Mutations in a minibinder designed against Sm protein F

A phenylalanine projecting from a helix of the eukaryotic Sm protein F marked the site addressed by this 76-residue minibinder. The site also included a β-strand edge and a loop bearing tyrosine and methionine. All structures and changes in binding described here came from computation, and none was checked by experiment.

Target sequence: MLLCLQTVPLNPKPFLNNLTGKPVIVKLKWGMEYKGYLVSVDSYMNLQLANSEEYIDGQFTGNLGEILIR

Starting binder sequence: MKLLLMPENENGEPLIVPYDVDDVKNEEDFEEYVEENWDEFEEIAKKYGGKFELFLIDPEKELIIAILEYDLDDNQ

Modelled complex:
Amino acid sequence: MLLCLQTVPLNPKPFLNNLTGKPVIVKLKWGMEYKGYLVSVDSYMNLQLANSEEYIDGQFTGNLGEILIR
Amino acid sequence: MKLLLMPENENGEPLIVPYDVDDVKNEEDFEEYVEENWDEFEEIAKKYGGKFELFLIDPEKELIIAILEYDLDDNQ
């Protein structure tokens, strides 16, 4: 059931302010997860993470440092 | 367009699930995309408490075009 659909355009800045500087988990469709500190989000929603860790299917696969998720 | 699935995460770390939705151009396309992919969104949300938001973002306009909020636990 759809609860709420808002069609009024909103500025993404409040969204960005809530995310930058925080540790986040970015989950991609193919079982890939990246945990890191969100450094920036651009207007195309590319996510720059610092101190990032990669997990594939829940398995730690490595530290990647600074990455850009497109 | 970009779509962000953001489940409410009970352990405090924000979860972001981004999607490229190049063929979603308006609210009607957004609703259709959500219906077509509902099982995936529901499956992800169940892992984190059953609440989530979907944000449709137009990167050229730098605007959030649509927001859908849903709570699986409040519906029978």

In the starting model, binder M6 and F55 lay against that phenylalanine, target F15. The binder's second strand paired with target I25 and K27, and its fourth strand followed the target's N-terminal segment. Each variant was made from, and compared with, the best design up to that point, called the incumbent.

(1) Mutation of E to A at position 40, in the binder's helix, was expected to leave binding about the same. Neither residue had a steady contact with the target, which suggested that the charge mattered little to the interface. The starting design remained the incumbent.

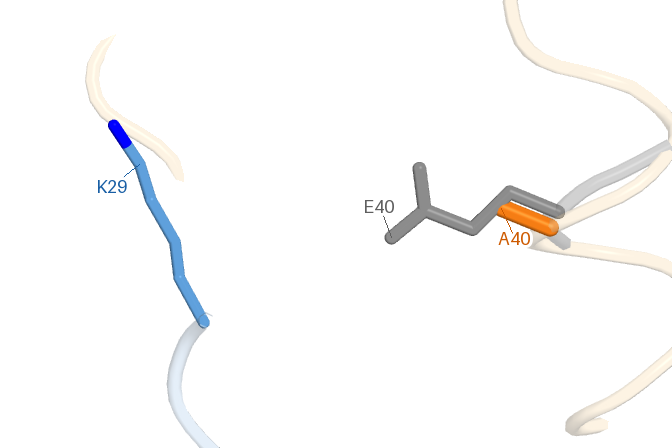
E to A at binder position 40, with the old side chain in gray, the new one in orange and target K29 in blue. Only one of the repeated predictions is pictured each time, with dashes for its possible hydrogen bonds; only those that persist from model to model count as bonds in the text.

(2) I to F at position 64, on the fourth strand, was expected to help. Isoleucine had touched target L10 and P12. Phenylalanine kept those contacts and the backbone hydrogen bond to L10, and also reached target N11 and F15. Its larger, flat ring probably covered more of the nonpolar surface at the start of the target helix. This variant became the incumbent.

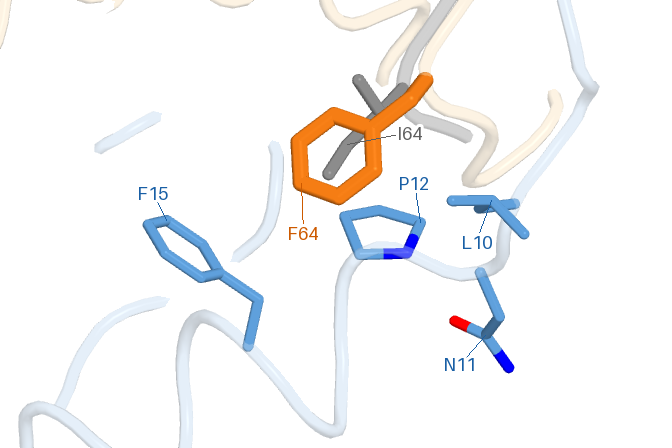
I to F at binder position 64, with target L10, N11, P12 and F15.

(3) On the same strand, A to I at position 66 was expected to hurt severely. Alanine had only grazed target L5 and Q6, and with isoleucine the binder could not be placed reliably. There may have been too little room for a branched side chain. Alanine was retained.

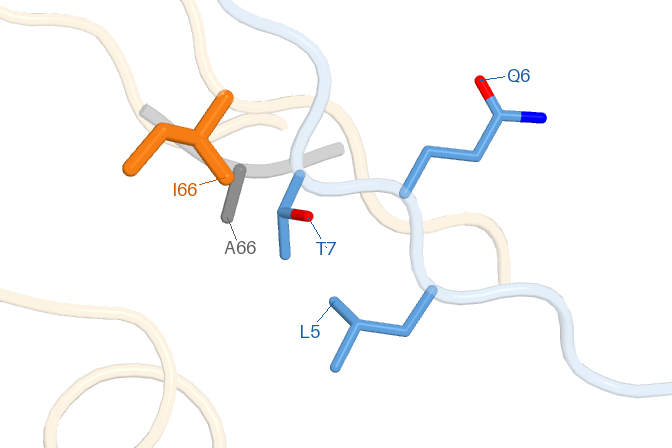
A to I at binder position 66, overlaid on the earlier design's pose beside target L5, Q6 and T7.

(4) Little change in binding was predicted for F to D at position 64. Aspartate gave up the ring's contacts with target L10, N11, P12 and F15, along with the backbone hydrogen bond. Neighboring binder I65, however, came to rest on target L10 and P12, a rearrangement that may have offset the loss. The incumbent kept F64.

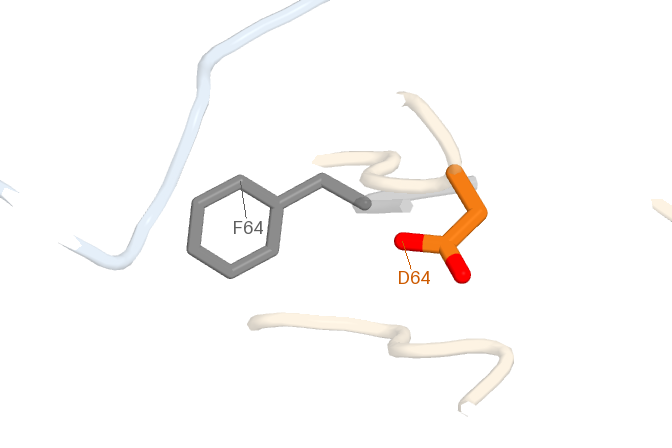
F to D at binder position 64, with the old binder superimposed on the new pose.

(5) L to Y at position 68, also on the fourth strand, was expected to hurt. Leucine had made a nonpolar contact with target L5, whereas the tyrosine variant yielded no dependable model of the complex. A bulkier ring with a polar hydroxyl was possibly a poorer partner for that leucine, and the mutation was discarded.

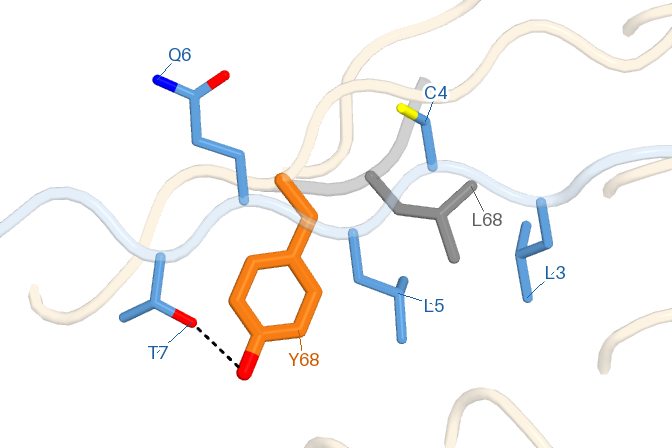
L to Y at binder position 68, alongside target residues L3 through T7.

(6) Changing P to D at position 59, in the loop between the third and fourth strands, was expected to hurt greatly. Proline had rested against target S43 and Y44, and with aspartate the binder's placement became uncertain. Exchanging a rigid, nonpolar ring for a charged group may have both loosened the loop and spoiled its fit to the tyrosine. Proline stayed.

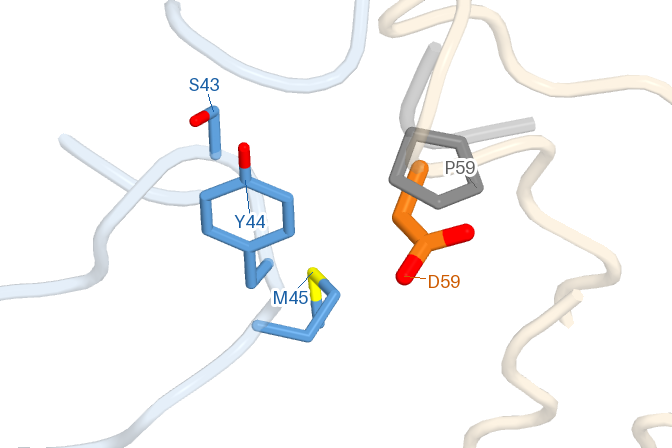
P to D at binder position 59, with target S43, Y44 and M45.

(7) L to E at position 63, on the fourth strand, was expected to help. Leucine had lain against target P9, while glutamate merely brushed target L10 and P12. Binder I67 and E69 also lost their backbone hydrogen bonds to target Q6 and C4. These contacts did not explain the predicted gain. E63 joined F64 in the incumbent.

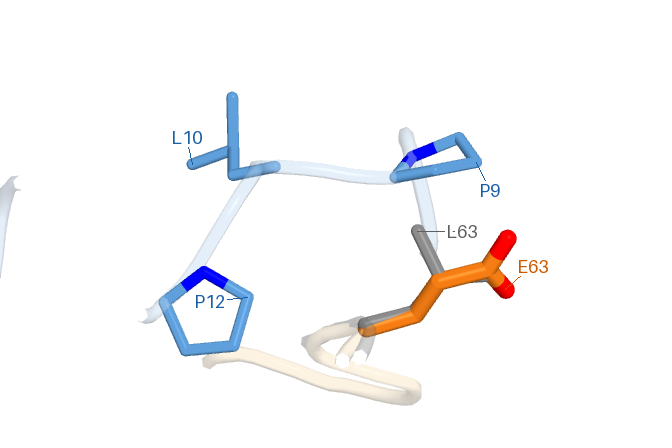
L to E at binder position 63, near target P9, L10 and P12.

(8) Mutating F to W at position 64 was expected to hurt. Tryptophan still met target N11, P12 and F15, but touched target V8 in place of L10. Elsewhere, binder P59 lost a hydrogen bond to target S43. The larger ring may have seated the binder less favorably, and it was not adopted.

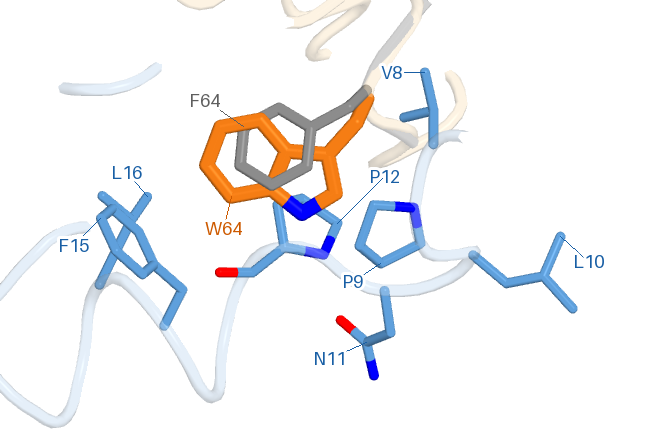
F to W at binder position 64, among target V8, L10, N11, P12 and F15.

(9) P to V at position 14, on the second strand, was expected to help substantially. Valine preserved proline's backbone hydrogen bond with target I25, added backbone bonding to target P23 and leaned against target K22. Proline lacks an amide hydrogen, whereas valine supplies one and favors strand geometry, so the pairing between binder and target was probably extended. The incumbent now carried V14, E63 and F64.

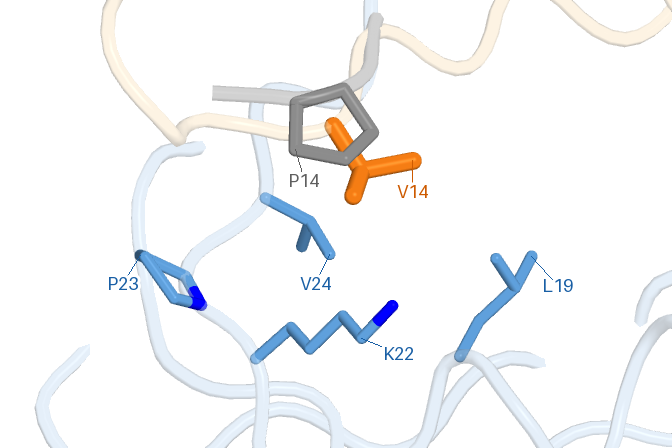
P to V at binder position 14, with target L19, K22, P23 and V24.

(10) Further along that strand, I to E at position 16 was expected to hurt badly. Isoleucine had nestled against target V24 and L47 while its backbone bonded to target I25 and K27. No trustworthy arrangement emerged with glutamate, plausibly because burying a charge among nonpolar side chains is costly. The variant was set aside.

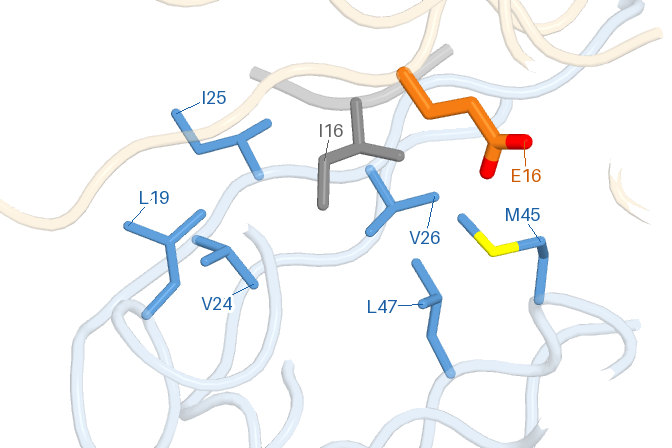
I to E at binder position 16, with target V24, I25, V26 and L47.

(11) V to Q at position 14 was expected to hurt. Glutamine maintained the backbone hydrogen bonds with target P23 and I25 but lost the contact with target K22. Valine, which was kept, therefore appeared to offer more than an amide hydrogen, perhaps through its strand preference and its fit against the hydrocarbon part of the lysine.

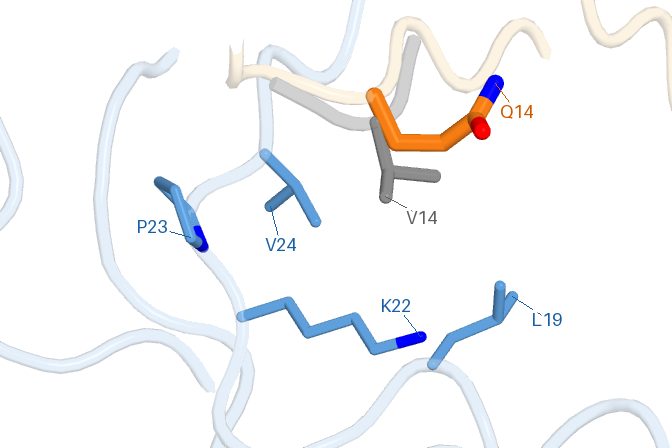
V to Q at binder position 14, beside target L19, K22, P23 and V24.

(12) P to D at position 59, now made in the incumbent containing V14 and E63, was expected to hurt severely. Aspartate still touched target Y44 but no longer S43. The binder shifted, separating its K2 from target Y44 and its V14 from target K22. Proline thus seemed to influence the seating of distant parts of the interface, and it was retained.

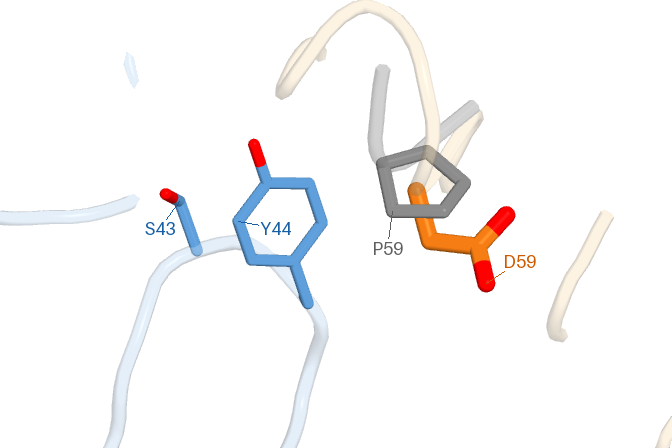
P to D at binder position 59, next to target S43 and Y44.

(13) Mutation of L to F at position 15, on the second strand, was expected to hurt. Either side chain contacted target I25, but with phenylalanine, binder V14 lost its backbone hydrogen bond to target P23 and binder E13 left the same residue. The ring may have disturbed the adjacent strand pairing. The incumbent was unchanged.

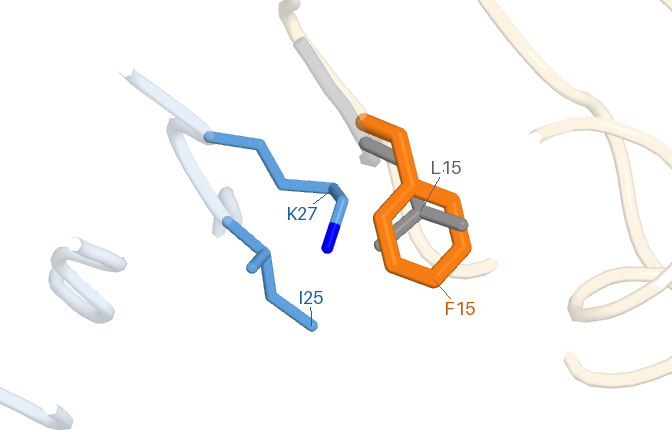
L to F at binder position 15, with target I25 and K27.

(14) On the first strand, M to A at position 6 was expected to hurt greatly. Methionine had spanned target F15 and L19, while alanine held no lasting contact. Nothing else changed at the interface, so the likely cost was uncovering this nonpolar face of the target helix. Methionine stayed.

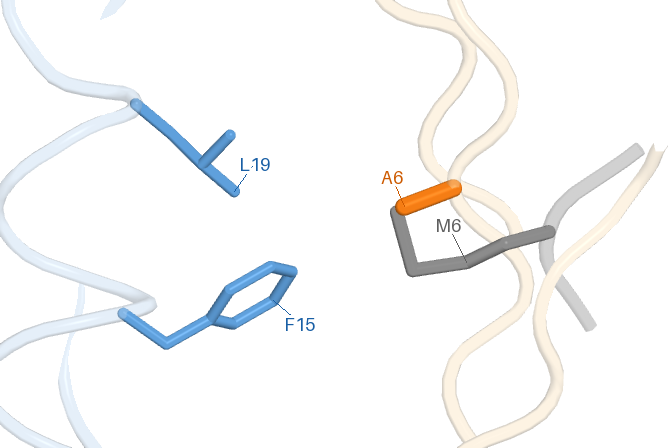
M to A at binder position 6, with target F15 and L19.

(15) F to L at position 64 was expected to hurt markedly. Leucine reached target L10, P12 and F15 and formed a backbone hydrogen bond to L10, but missed target N11. Binder P18 also parted from target M45. A flat ring may have fitted better, although these modest differences did not fully explain so large an effect. The variant was rejected.

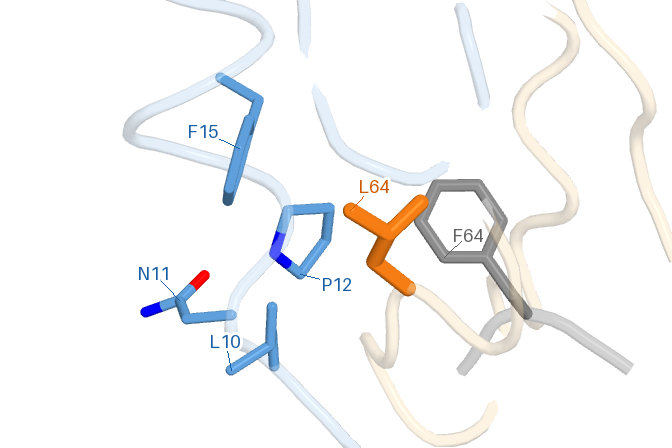
F to L at binder position 64, with target L10, N11, P12 and F15.

(16) Changing P to V at position 59 was expected to hurt a great deal. Valine met target Y44 and M45 instead of S43 and Y44, while binder M6 lost target L19 and binder I16 lost target V24. Because an uncharged replacement also fared poorly, proline's shape and backbone constraint probably mattered beyond its nonpolar character. P59 remained.

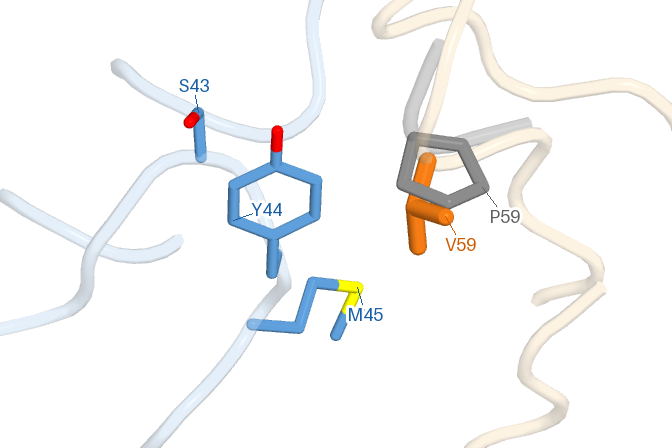
P to V at binder position 59, near target S43, Y44 and M45.

(17) L to T at position 15 was expected to hurt severely. Threonine still touched target I25, but binder E13 left target P23 and I25, and binder V14 left target K22. New contacts from binder Y48 to target K27 and E33 evidently did not compensate. The smaller, more polar side chain may have supported the strand less well, and leucine was kept.

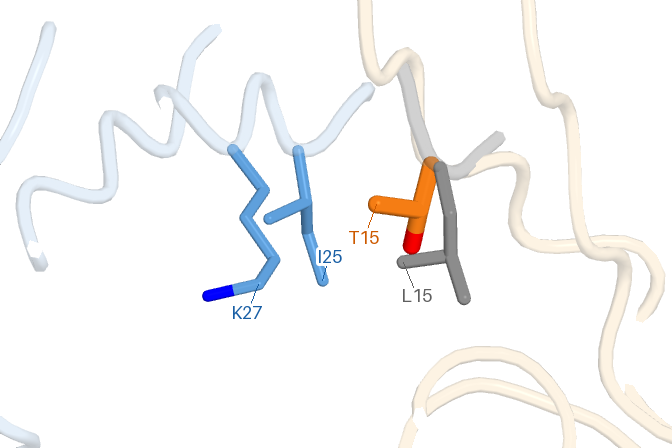
L to T at binder position 15, beside target I25 and K27.

(18) M to I at position 6 was expected to hurt substantially. Isoleucine retained the contact with target F15 but fell short of target L19. Together with the alanine variant, this suggested that the position needed methionine's length and flexibility as well as hydrophobicity. The mutation was dropped.

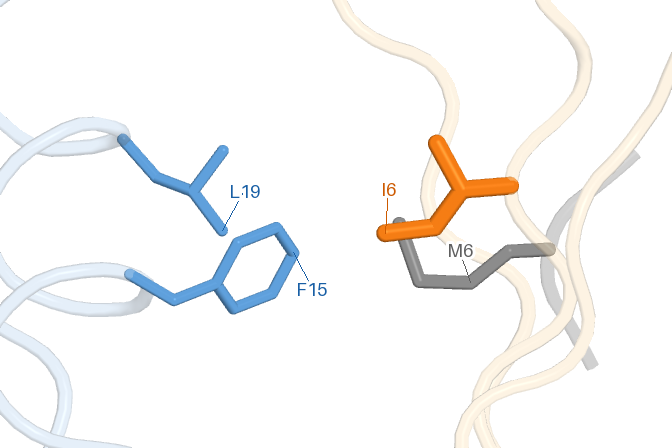
M to I at binder position 6, alongside target F15 and L19.

(19) F to I at position 64, which restored the starting residue, was expected to hurt greatly. Isoleucine formed a backbone hydrogen bond with target L10, but of the ring's packing partners, target L10, N11, P12 and F15, it kept only P12. This agreed with variant 2 in favoring the broader reach of phenylalanine, and the incumbent stood.

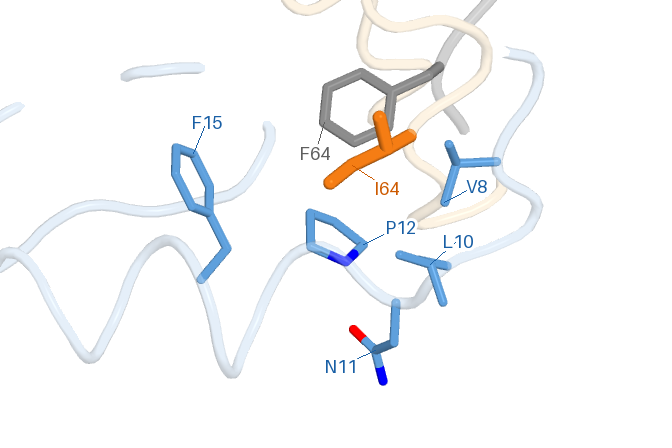
F to I at binder position 64, with target V8, L10, N11, P12 and F15.

The best design overall was variant 9, which combined P to V at position 14, L to E at position 63 and I to F at position 64. It was predicted to bind far better than the starting design, and its interface was modelled with confidence.

Final binder sequence: MKLLLMPENENGEVLIVPYDVDDVKNEEDFEEYVEENWDEFEEIAKKYGGKFELFLIDPEKEEFIAILEYDLDDNQ

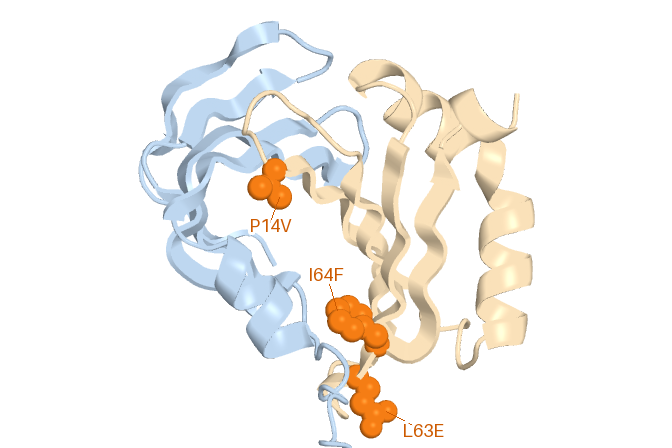
The whole final complex, with the target in pale blue, the binder in pale orange and the side chains that differ from the start as orange spheres.

Against this target, the predictions favored a binder strand paired with the backbone of target P23, I25 and K27. That strand did best with valine at position 14, which extended the pairing and met target K22, leucine at 15 against target I25, and isoleucine at 16 against target V24 and L47. On the target helix, they favored a long, flexible methionine at binder position 6, covering target F15 and L19, and phenylalanine at 64, covering target L10 through P12 and F15. Proline at binder position 59 suited the target's S43 and Y44 loop. Glutamate was preferred to leucine at binder position 63 for no evident structural reason.

The predictions argued against proline or glutamine at binder position 14, phenylalanine or threonine at 15, a negative charge at 16, shorter side chains at 6, aspartate or valine at 59, and added bulk at 66 or 68. At position 64, isoleucine, leucine and tryptophan all trailed phenylalanine. Only aspartate matched it, in an earlier incumbent where a neighboring isoleucine took over part of the same target surface.